# Substitutions in a nanobody designed against 8-oxo-dGTP diphosphatase

Target sequence, 8-oxo-dGTP diphosphatase: MKVIKVVAAIIHEDHKILIAKRNYGEFDGLFEFPGGKVEPGETGEEAIVREIQEEMHVDIAVERFYTNVQYDYPTFHLDMDCYLCHLEDHHLKLDAHSEVKWIDHDDPSIKWCPADTFVINTLIERGF

Starting sequence, a nanobody (VHH) of 112 residues: EVQLVESGGGLVQAGGSLRLSCVASGIIIEKYILAWYRQPPGNERDWVATIYDETINYADSVKGRFTVSRDNAKNTLYLQMNSLEPEDTATYYCWDGGSPIWGQGTLVTVSS

Computed backbone of the complex, before any changes:
């Protein structure tokens, strides 16, 4: 099975985290932590800064690695590193997402991409 | 224990129609992300369609020809396949959005 290496940003502010609703593909309409594929020659931190700038047109600062998710989708294996980040500016422009939410708790109205369920569960476990 | 059982496959001529069923037990399908995948002979598995709540996403190759529906009372996911082409020949599988839980699938063969 092909392995896809991706990175995701856990962007936090004022005890809330940013989540984003996808606007394309198999999981169009489901929420995720924003991010994307690592390109050849990039570190994970470089990749997440680039991805957020491409998708949301904002700069982020990476604070630290947070968690890794390993997940088997039917056509590929996902290897996703999640980084704790903060915004350096607040003028979001969404190219890859139809909306964003700042949340301080999970609730049933949030429909998650399958792998991102593990991220939100880890956040809850660790005191989010 | 979650179990997904596919059925309804068979031999059909090009231009024909077929309806596949996926009967689930151990989950309430209304609350899950569900999907159809297919594996053409000698090839890798491909995504076909995904349903969650009222939203259905289709792969470009099947859009307009295939329709996903579900019957919550029967805990069953359906794939209605119209205007079938030889390229639709594959074993079809359903998926419940969890760790790999594959049934035996149901074979669809589309002849010219």
């Amino acid at each position: 099975m092909k392995v896809i290496k991706v990175v995701a940003a856990i962007i936090h502010e004022d005890h809330k985290i940013l989540i984003a609703k996808r606007n394309y593909g198999e999981f169009d309409g489901l929420f995720e932590f924003p991010g994307g594929k690592v390109e050849p020659g990039e570190t994970g931190e470089e990749a997440i800064v680039r991805e957020i700038q491409e998708e949301m047109h904002v700069d982020i600062a990476v604070e630290r690695f947070y968690t890794n998710v390993q997940y088997d989708y039917p056509t590929f294996h996902l290897d996703m590193d999640c980084y704790l980040c903060h915004l350096e500016d607040h003028h979001l422009k969404l190219d890859a997402h139809s909306e964003v939410k700042w949340i301080d708790h999970d609730d049933p109205s949030i429909k998650w991409c399958p792998a991102d369920t593990f991220v939100i569960n880890t956040l809850i476990e660790r005191g989010f | 224990e979650v179990q997904l059982v596919e059925s309804g496959g068979g031999l059909v001529q090009a231009g024909g129609s077929l309806r596949l069923s996926c009967v689930a037990s151990g989950i309430i399908i209304e609350k899950y992300i569900l999907a159809w995948y297919r594996q053409p002979p000698g090839n890798e598995r491909d995504w076909v369609a995904t349903i969650y709540d009222e939203t259905i996403n289709y792969a470009d190759s099947v859009k307009g020809r295939f329709t996903v529906s579900r019957d919550n009372a029967k805990n069953t996911l359906y794939l209605q396949m119209n205007s079938l082409e030889p390229e639709d020949t594959a074993t079809y599988y359903c998926w419940d959005g969890g760790s790999p839980i594959w049934g035996q699938g149901t074979l669809v063969t589309v002849s010219s």

The site on the target comprised a loop and adjoining strand from G25 to L30, a strand and loop from Y71 to T75, and the K111–C113 loop with the helical residues P114 and T117. In the starting binder, CDR1 and CDR2 lay along the first and third segments, CDR3 met F27 and the second, and the framework residues Y37 and W47 flanked the target's E26.

All structures and binding outcomes described here were computed, and none was measured. Each round was compared with the parent sequence, meaning the best design up to that point. Residues are numbered sequentially along each chain, without an antibody numbering scheme.

## Round 1: G97A

In the model, G97A appeared to leave the binder much better at binding the target. This CDR3 position kept its backbone hydrogen bond to target Y71, while the new methyl group reached target P114. Alanine may have both filled a small nonpolar gap and stiffened the loop. The binder's W47 and T50 also gained hydrogen bonds to target E26, although its P100 left target D72. G97A entered the parent sequence.

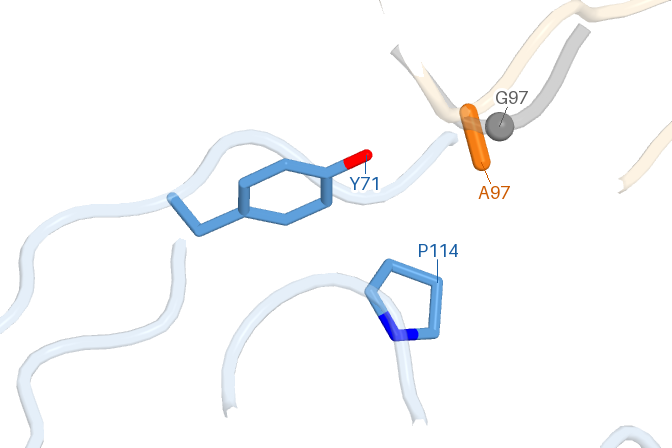
G97A beside target Y71 and P114, with the old side chain in gray, the new one in orange and target residues in blue. The close-ups each come from a single predicted structure, whose polar contacts are dashed; the text follows the consensus of the predictions, so the two can differ.

## Round 2: D53Y

The D53Y variant was predicted to bind less strongly than the parent sequence. In CDR2, aspartate had formed a salt bridge with target K111. Tyrosine still lay against the lysine but could not pair with its charge, which probably explained the decline. The binder's Y52 also lost its hydrogen bond to the target's D28 backbone. D53 was retained.

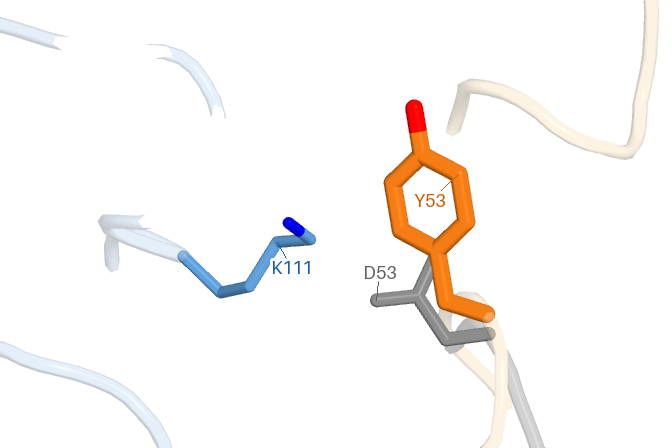
D53Y shown with target K111.

## Round 3: T50Y

Modelled binding after T50Y was sharply reduced. The CDR2 threonine had hydrogen-bonded to target E26, whereas tyrosine bonded to the backbone of E26 and D28 and touched F27 and L30. Despite this wider reach, the binder's W47 and Y52 lost hydrogen bonds and its Y37 left target T75. The rigid ring may have been accommodated at its neighbours' expense, and it was not kept.

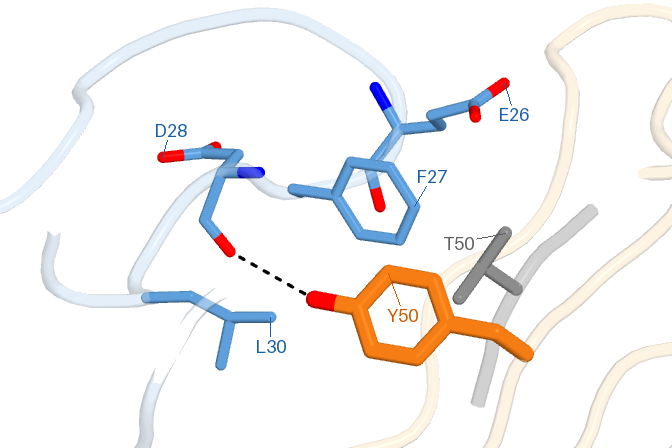
T50Y among target E26, F27, D28 and L30.

## Round 4: W95D

The W95D variant's predicted affinity decreased greatly. The CDR3 tryptophan had rested against target F27, Y71, Y73 and P74, and without it no reliable complex was obtained. A small carboxylate presumably could neither cover this largely aromatic surface nor shed its water cheaply there. The parent sequence kept W95.

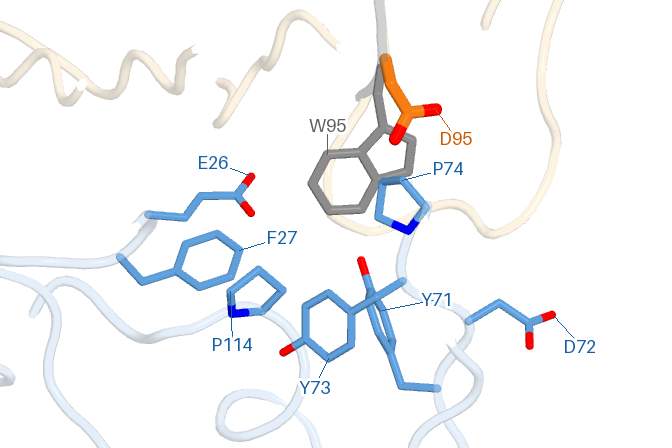
W95D laid onto the earlier design's pose, with target F27, Y71, Y73 and P74 among the residues drawn.

## Round 5: Y52D

Y52D was computed to be strongly affinity-lowering and was rejected. The CDR2 tyrosine had covered target G29 and L30 and hydrogen-bonded to the D28 backbone. The variant could not be placed with confidence, plausibly because aspartate removed the ring and brought charge to a leucine surface near an acidic loop.

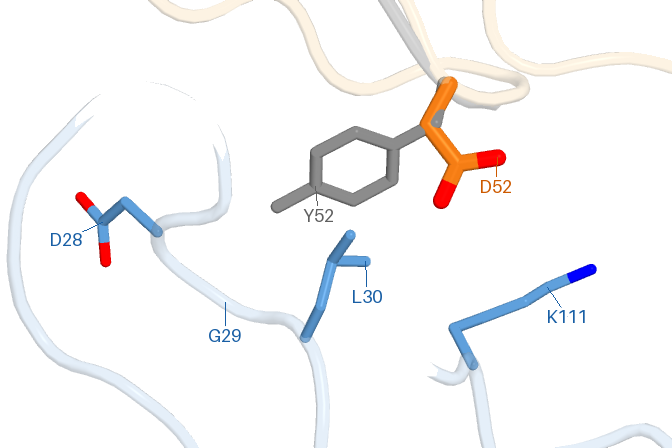
Y52D with target D28, G29, L30 and K111.

## Round 6: Y52K

Predicted affinity for the Y52K variant went down steeply, again without a dependable binding geometry. Since both charges fared badly, the likelier common cause was the loss of a neutral aromatic side chain over target L30. Y52 stayed in the parent sequence.

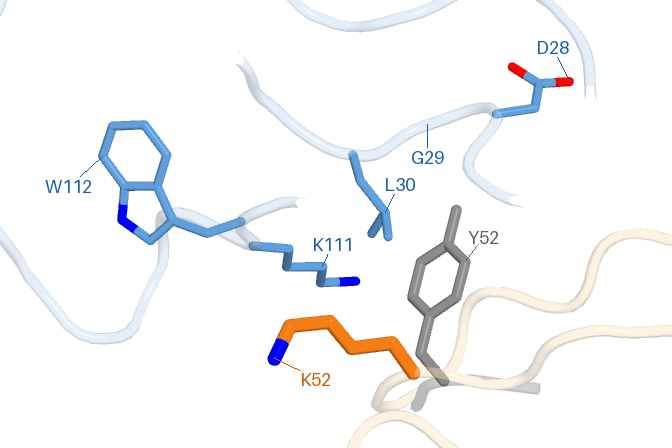
Y52K with target D28, G29, L30, K111 and W112.

## Round 7: T50M

T50M appeared, in the model, to make the nanobody a better binder. Methionine gave up threonine's hydrogen bond to target E26 but stayed against that residue and extended to L30. The binder's I33 gained contact with target F27 and L30, and its Y32 bonded to target T117, while its Y52 released the target's D28 and G29. A flexible nonpolar chain may have fitted where the tyrosine ring had been awkward. T50M was carried forward.

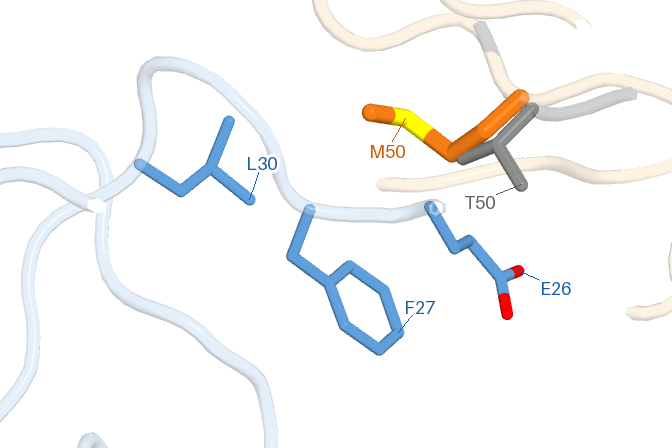
T50M beside target E26, F27 and L30.

## Round 8: M50T/P100Q

The M50T/P100Q variant was expected to bind more weakly than the parent sequence. Threonine recovered its hydrogen bond to target E26, but the contacts gained by binder Y32 and I33 in the previous round disappeared. In CDR3, glutamine preserved proline's contact with target Y71 and added a hydrogen bond to the D72 backbone. Removing methionine could account for the decline, leaving the effect of P100Q unresolved. Neither substitution was kept.

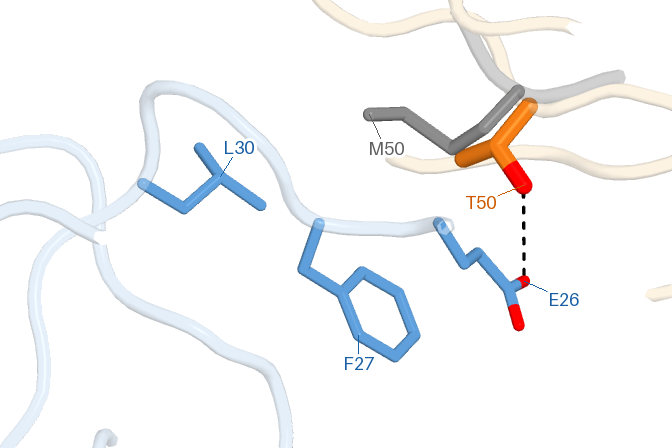
M50T beside target E26, F27 and L30.

## Round 9: M50R

Computed binding after M50R was greatly reduced, and no convincing complex emerged. Arginine might seem a natural partner for target E26, but methionine had also touched L30, and a bulky charged group was probably hard to bury there. M50 remained.

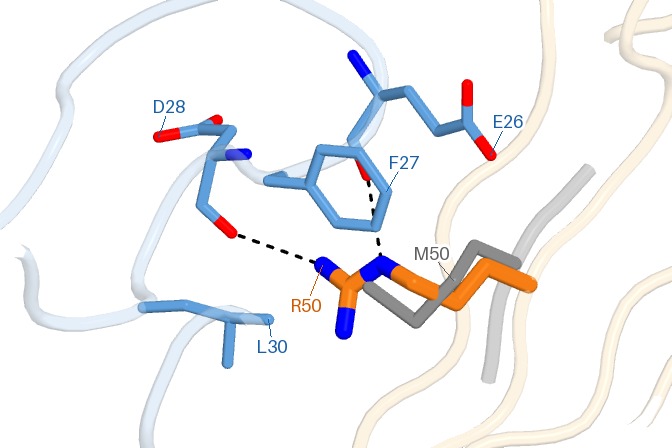
M50R with target E26, F27, D28 and L30.

## Round 10: Y32W/P100D

The predicted affinity of Y32W/P100D decreased markedly, and its placement was uncertain. Tryptophan removed the CDR1 hydroxyl that had bonded to target T117, while aspartate replaced the proline against target Y71 and put a negative charge near D72. Either could have been responsible, and both were discarded.

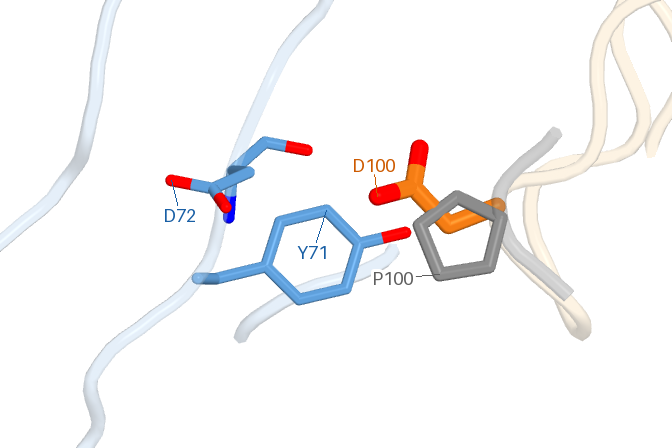
P100D beside target Y71 and D72.

## Round 11: I33L

I33L was classed as affinity-preserving in the prediction. Leucine in CDR1 maintained isoleucine's contacts with target F27 and P114 but not L30. The binder's Y32 lost its bond to target T117, and its D53 fitted less closely against target K111. Similar size and hydrophobicity apparently sufficed here. With no gain, the parent sequence kept I33.

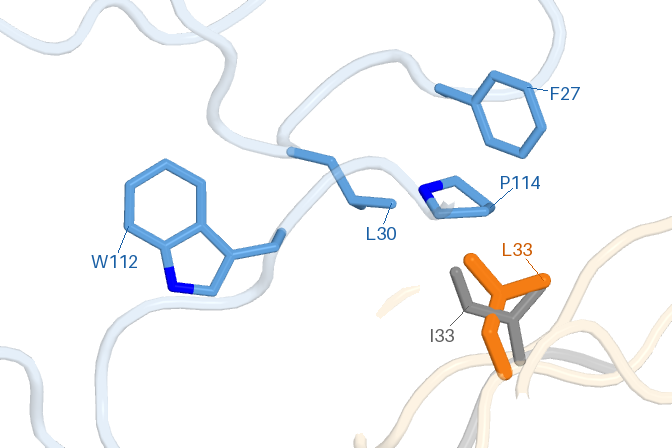
I33L among target F27, L30, W112 and P114.

## Round 12: Y52H

Predicted affinity for Y52H went down. Tyrosine had by now settled against target L30 and K111, and histidine held only K111. Among other changes, the binder's E54 lost a salt bridge to that lysine and its I33 left target F27. The smaller, more polar ring seemed only a partial substitute over L30, and it was not adopted.

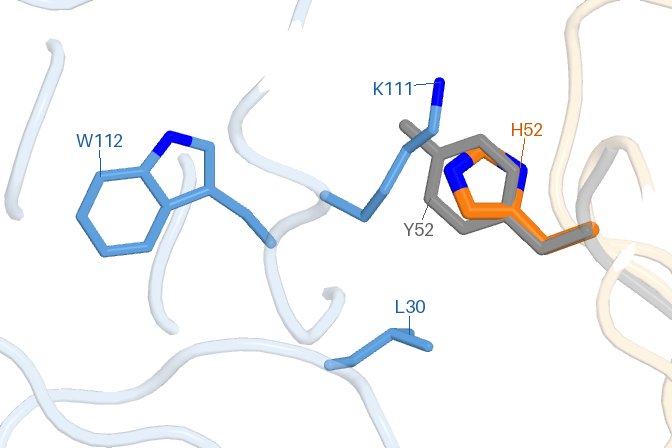
Y52H with target L30, K111 and W112.

## Round 13: I33R/Y52W

In the model, I33R/Y52W left the binder far worse at binding the target, with no trustworthy pose. Arginine introduced charge where isoleucine had met target F27, L30 and P114, and tryptophan enlarged the ring beside target L30 and K111. Buried charge and crowding were both plausible causes but could not be separated. The parent sequence was unchanged.

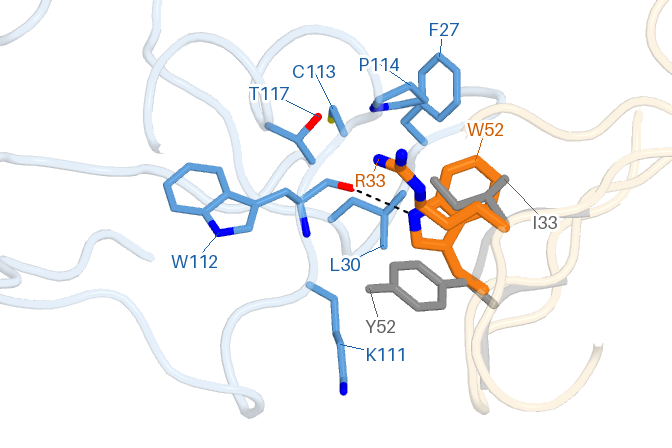
I33R/Y52W with nearby target residues, including F27, L30, K111 and P114.

## Round 14: T55I/P100A

The T55I/P100A variant was predicted to bind more strongly than the parent sequence. In CDR2, isoleucine exchanged threonine's hydrogen bond to target K111 for nonpolar contact with L30 and K111, while alanine in CDR3 still touched target Y71. The binder's Y32 switched from target T117 to the backbone of W112 and C113. Fuller coverage of L30 or a more pliable CDR3 may have helped, but neither substitution was tested alone. Both were carried forward.

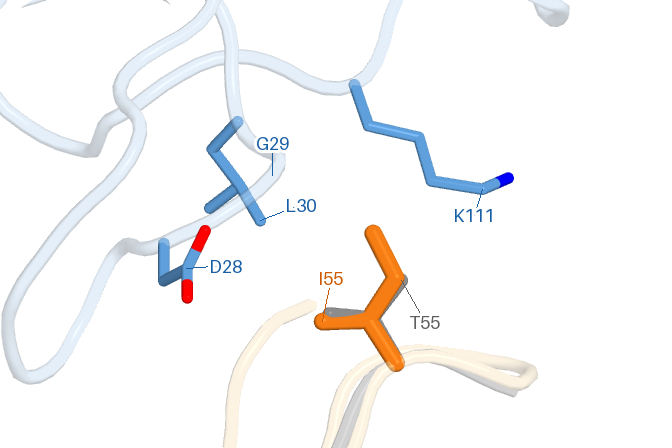
T55I with target D28, G29, L30 and K111.

## Round 15: I33T/N57H

Modelled binding after I33T/N57H was severely reduced, and the variant found no secure placement. Threonine offered less nonpolar surface to target F27, L30 and P114. Histidine replaced a CDR2 amide that had hydrogen-bonded to the backbone of target E26 and D28. The loss could not be apportioned between them, and neither was retained.

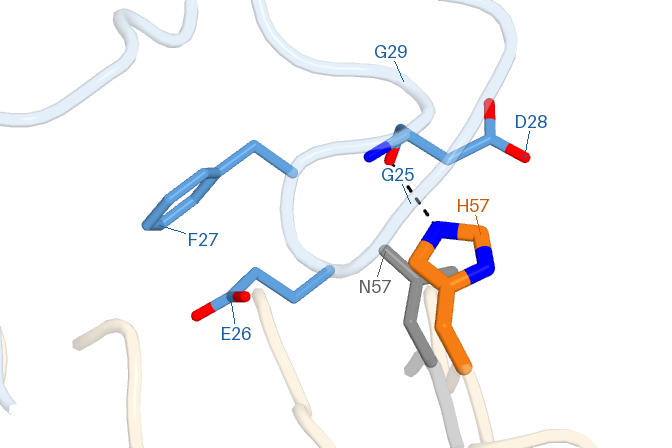
N57H beside the target segment from G25 to G29.

## Round 16: I55L/W95D

The expected affinity of I55L/W95D decreased substantially. Leucine stayed on target L30 but traded K111 for G29. Aspartate only grazed target P74, abandoning the aromatic residues that tryptophan had covered, and the binder's Y32 lost its bonds to the target backbone. W95D alone had been very damaging in an earlier parent, so it was the likelier cause. Both substitutions were dropped.

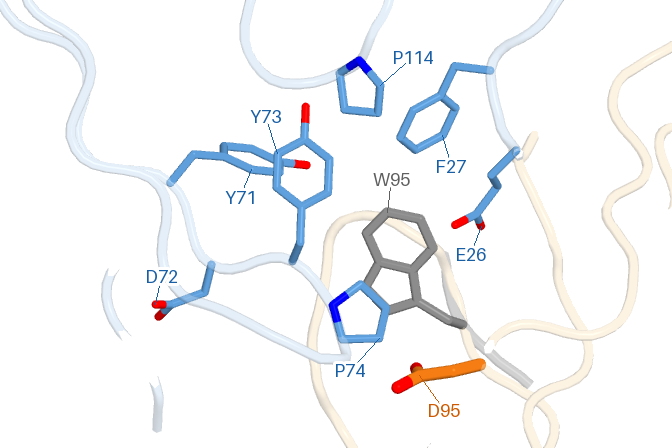
W95D with nearby target residues, including F27, Y71, Y73 and P74.

## Round 17: D53F/I55N

D53F/I55N was computed to be strongly affinity-lowering and yielded no credible complex. Phenylalanine removed the charge that had paired with target K111, and asparagine put a polar group where isoleucine had met L30 and K111. The result agreed with that of D53Y, although the share of each substitution was unknown. The parent sequence stood.

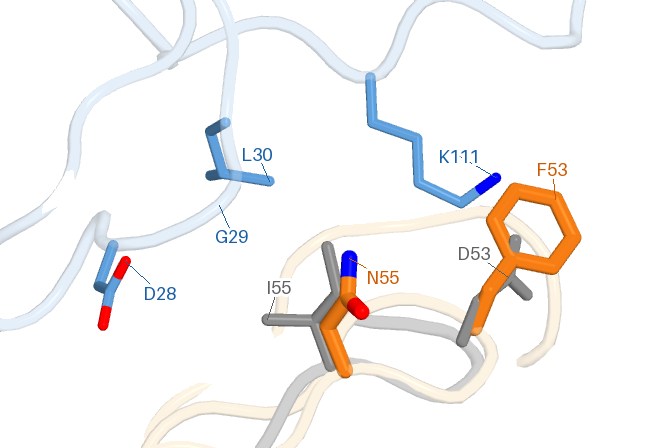
D53F/I55N with target D28, G29, L30 and K111.

## Round 18: W95I

Predicted affinity for W95I went down sharply. Isoleucine retained target P74 but did not reach F27, Y71 or Y73. The binder's Y32 lost its hydrogen bonds and its I33 left target F27, and a new backbone bond from binder G98 to target Y71 did not compensate. Hydrophobicity alone thus seemed insufficient without the broad indole ring. W95 was kept.

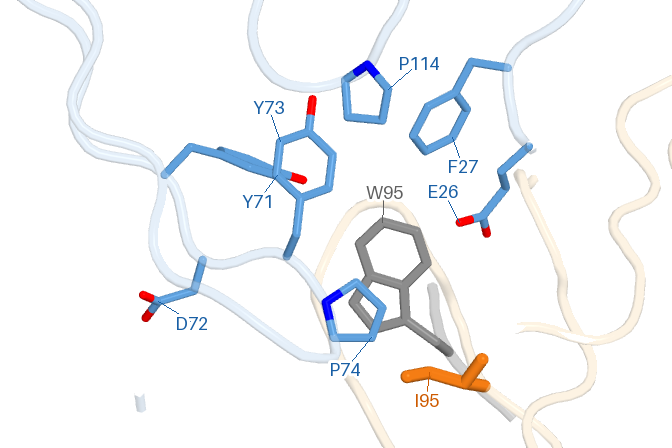
W95I with nearby target residues, including F27, Y71, Y73 and P74.

## Round 19: N57E

In the model, N57E appeared to leave the binder much worse, with no well-defined complex. Asparagine had hydrogen-bonded to the backbone of target E26 and D28. Glutamate is longer, cannot donate hydrogen bonds through its charged side chain, and would probably be repelled by both acidic residues. It was rejected.

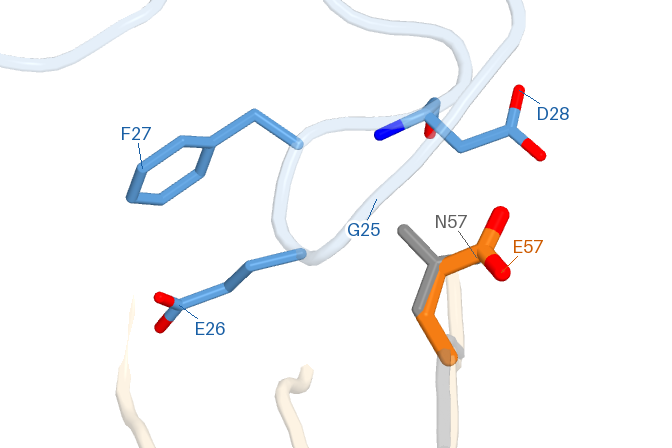
N57E laid onto the earlier design's pose, with target G25, E26, F27 and D28.

## The resulting design and what the target favours

The best design overall was that of round 14, carrying T50M/T55I/G97A/P100A. It was predicted to bind far better than the starting nanobody, through a confidently modelled interface.

Final sequence: EVQLVESGGGLVQAGGSLRLSCVASGIIIEKYILAWYRQPPGNERDWVAMIYDEIINYADSVKGRFTVSRDNAKNTLYLQMNSLEPEDTATYYCWDAGSAIWGQGTLVTVSS

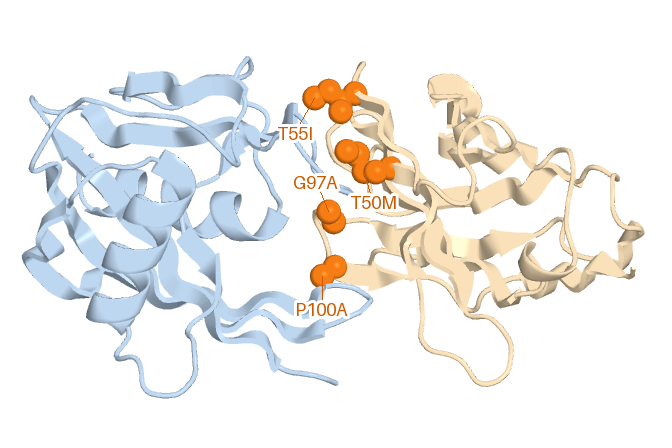
The whole final complex, with the target in pale blue, the binder in pale orange and the side chains that differ from the start as orange spheres.

The predictions favoured a binder that covered the target's nonpolar surfaces with closely fitting, uncharged side chains. Binder position 95 called for tryptophan across target F27, Y71, Y73 and P74, and position 97 for alanine against target P114. Around target F27 and L30, the preferred binder residues were isoleucine or leucine at 33, methionine at 50 and tyrosine at 52. Isoleucine at 55 and alanine at 100 were supported only as a pair.

The favoured polar contacts were specific. Binder D53 paired with target K111, and binder N57 offered a neutral amide to the backbone of the acidic loop. In the final model, binder Y37 and W47 also hydrogen-bonded to target E26, binder R45 to the target's P74 backbone, and binder Y32 to that of W112 and C113, although none of these was varied alone.

The predictions argued against charge at binder positions 50, 52 and 95, an acid at 57, a bulky ring at 50, smaller side chains at 52 or 95, and loss of the acid at 53. Extra hydrogen bonds were no guarantee of improvement, and were at times worth giving up for a better nonpolar fit.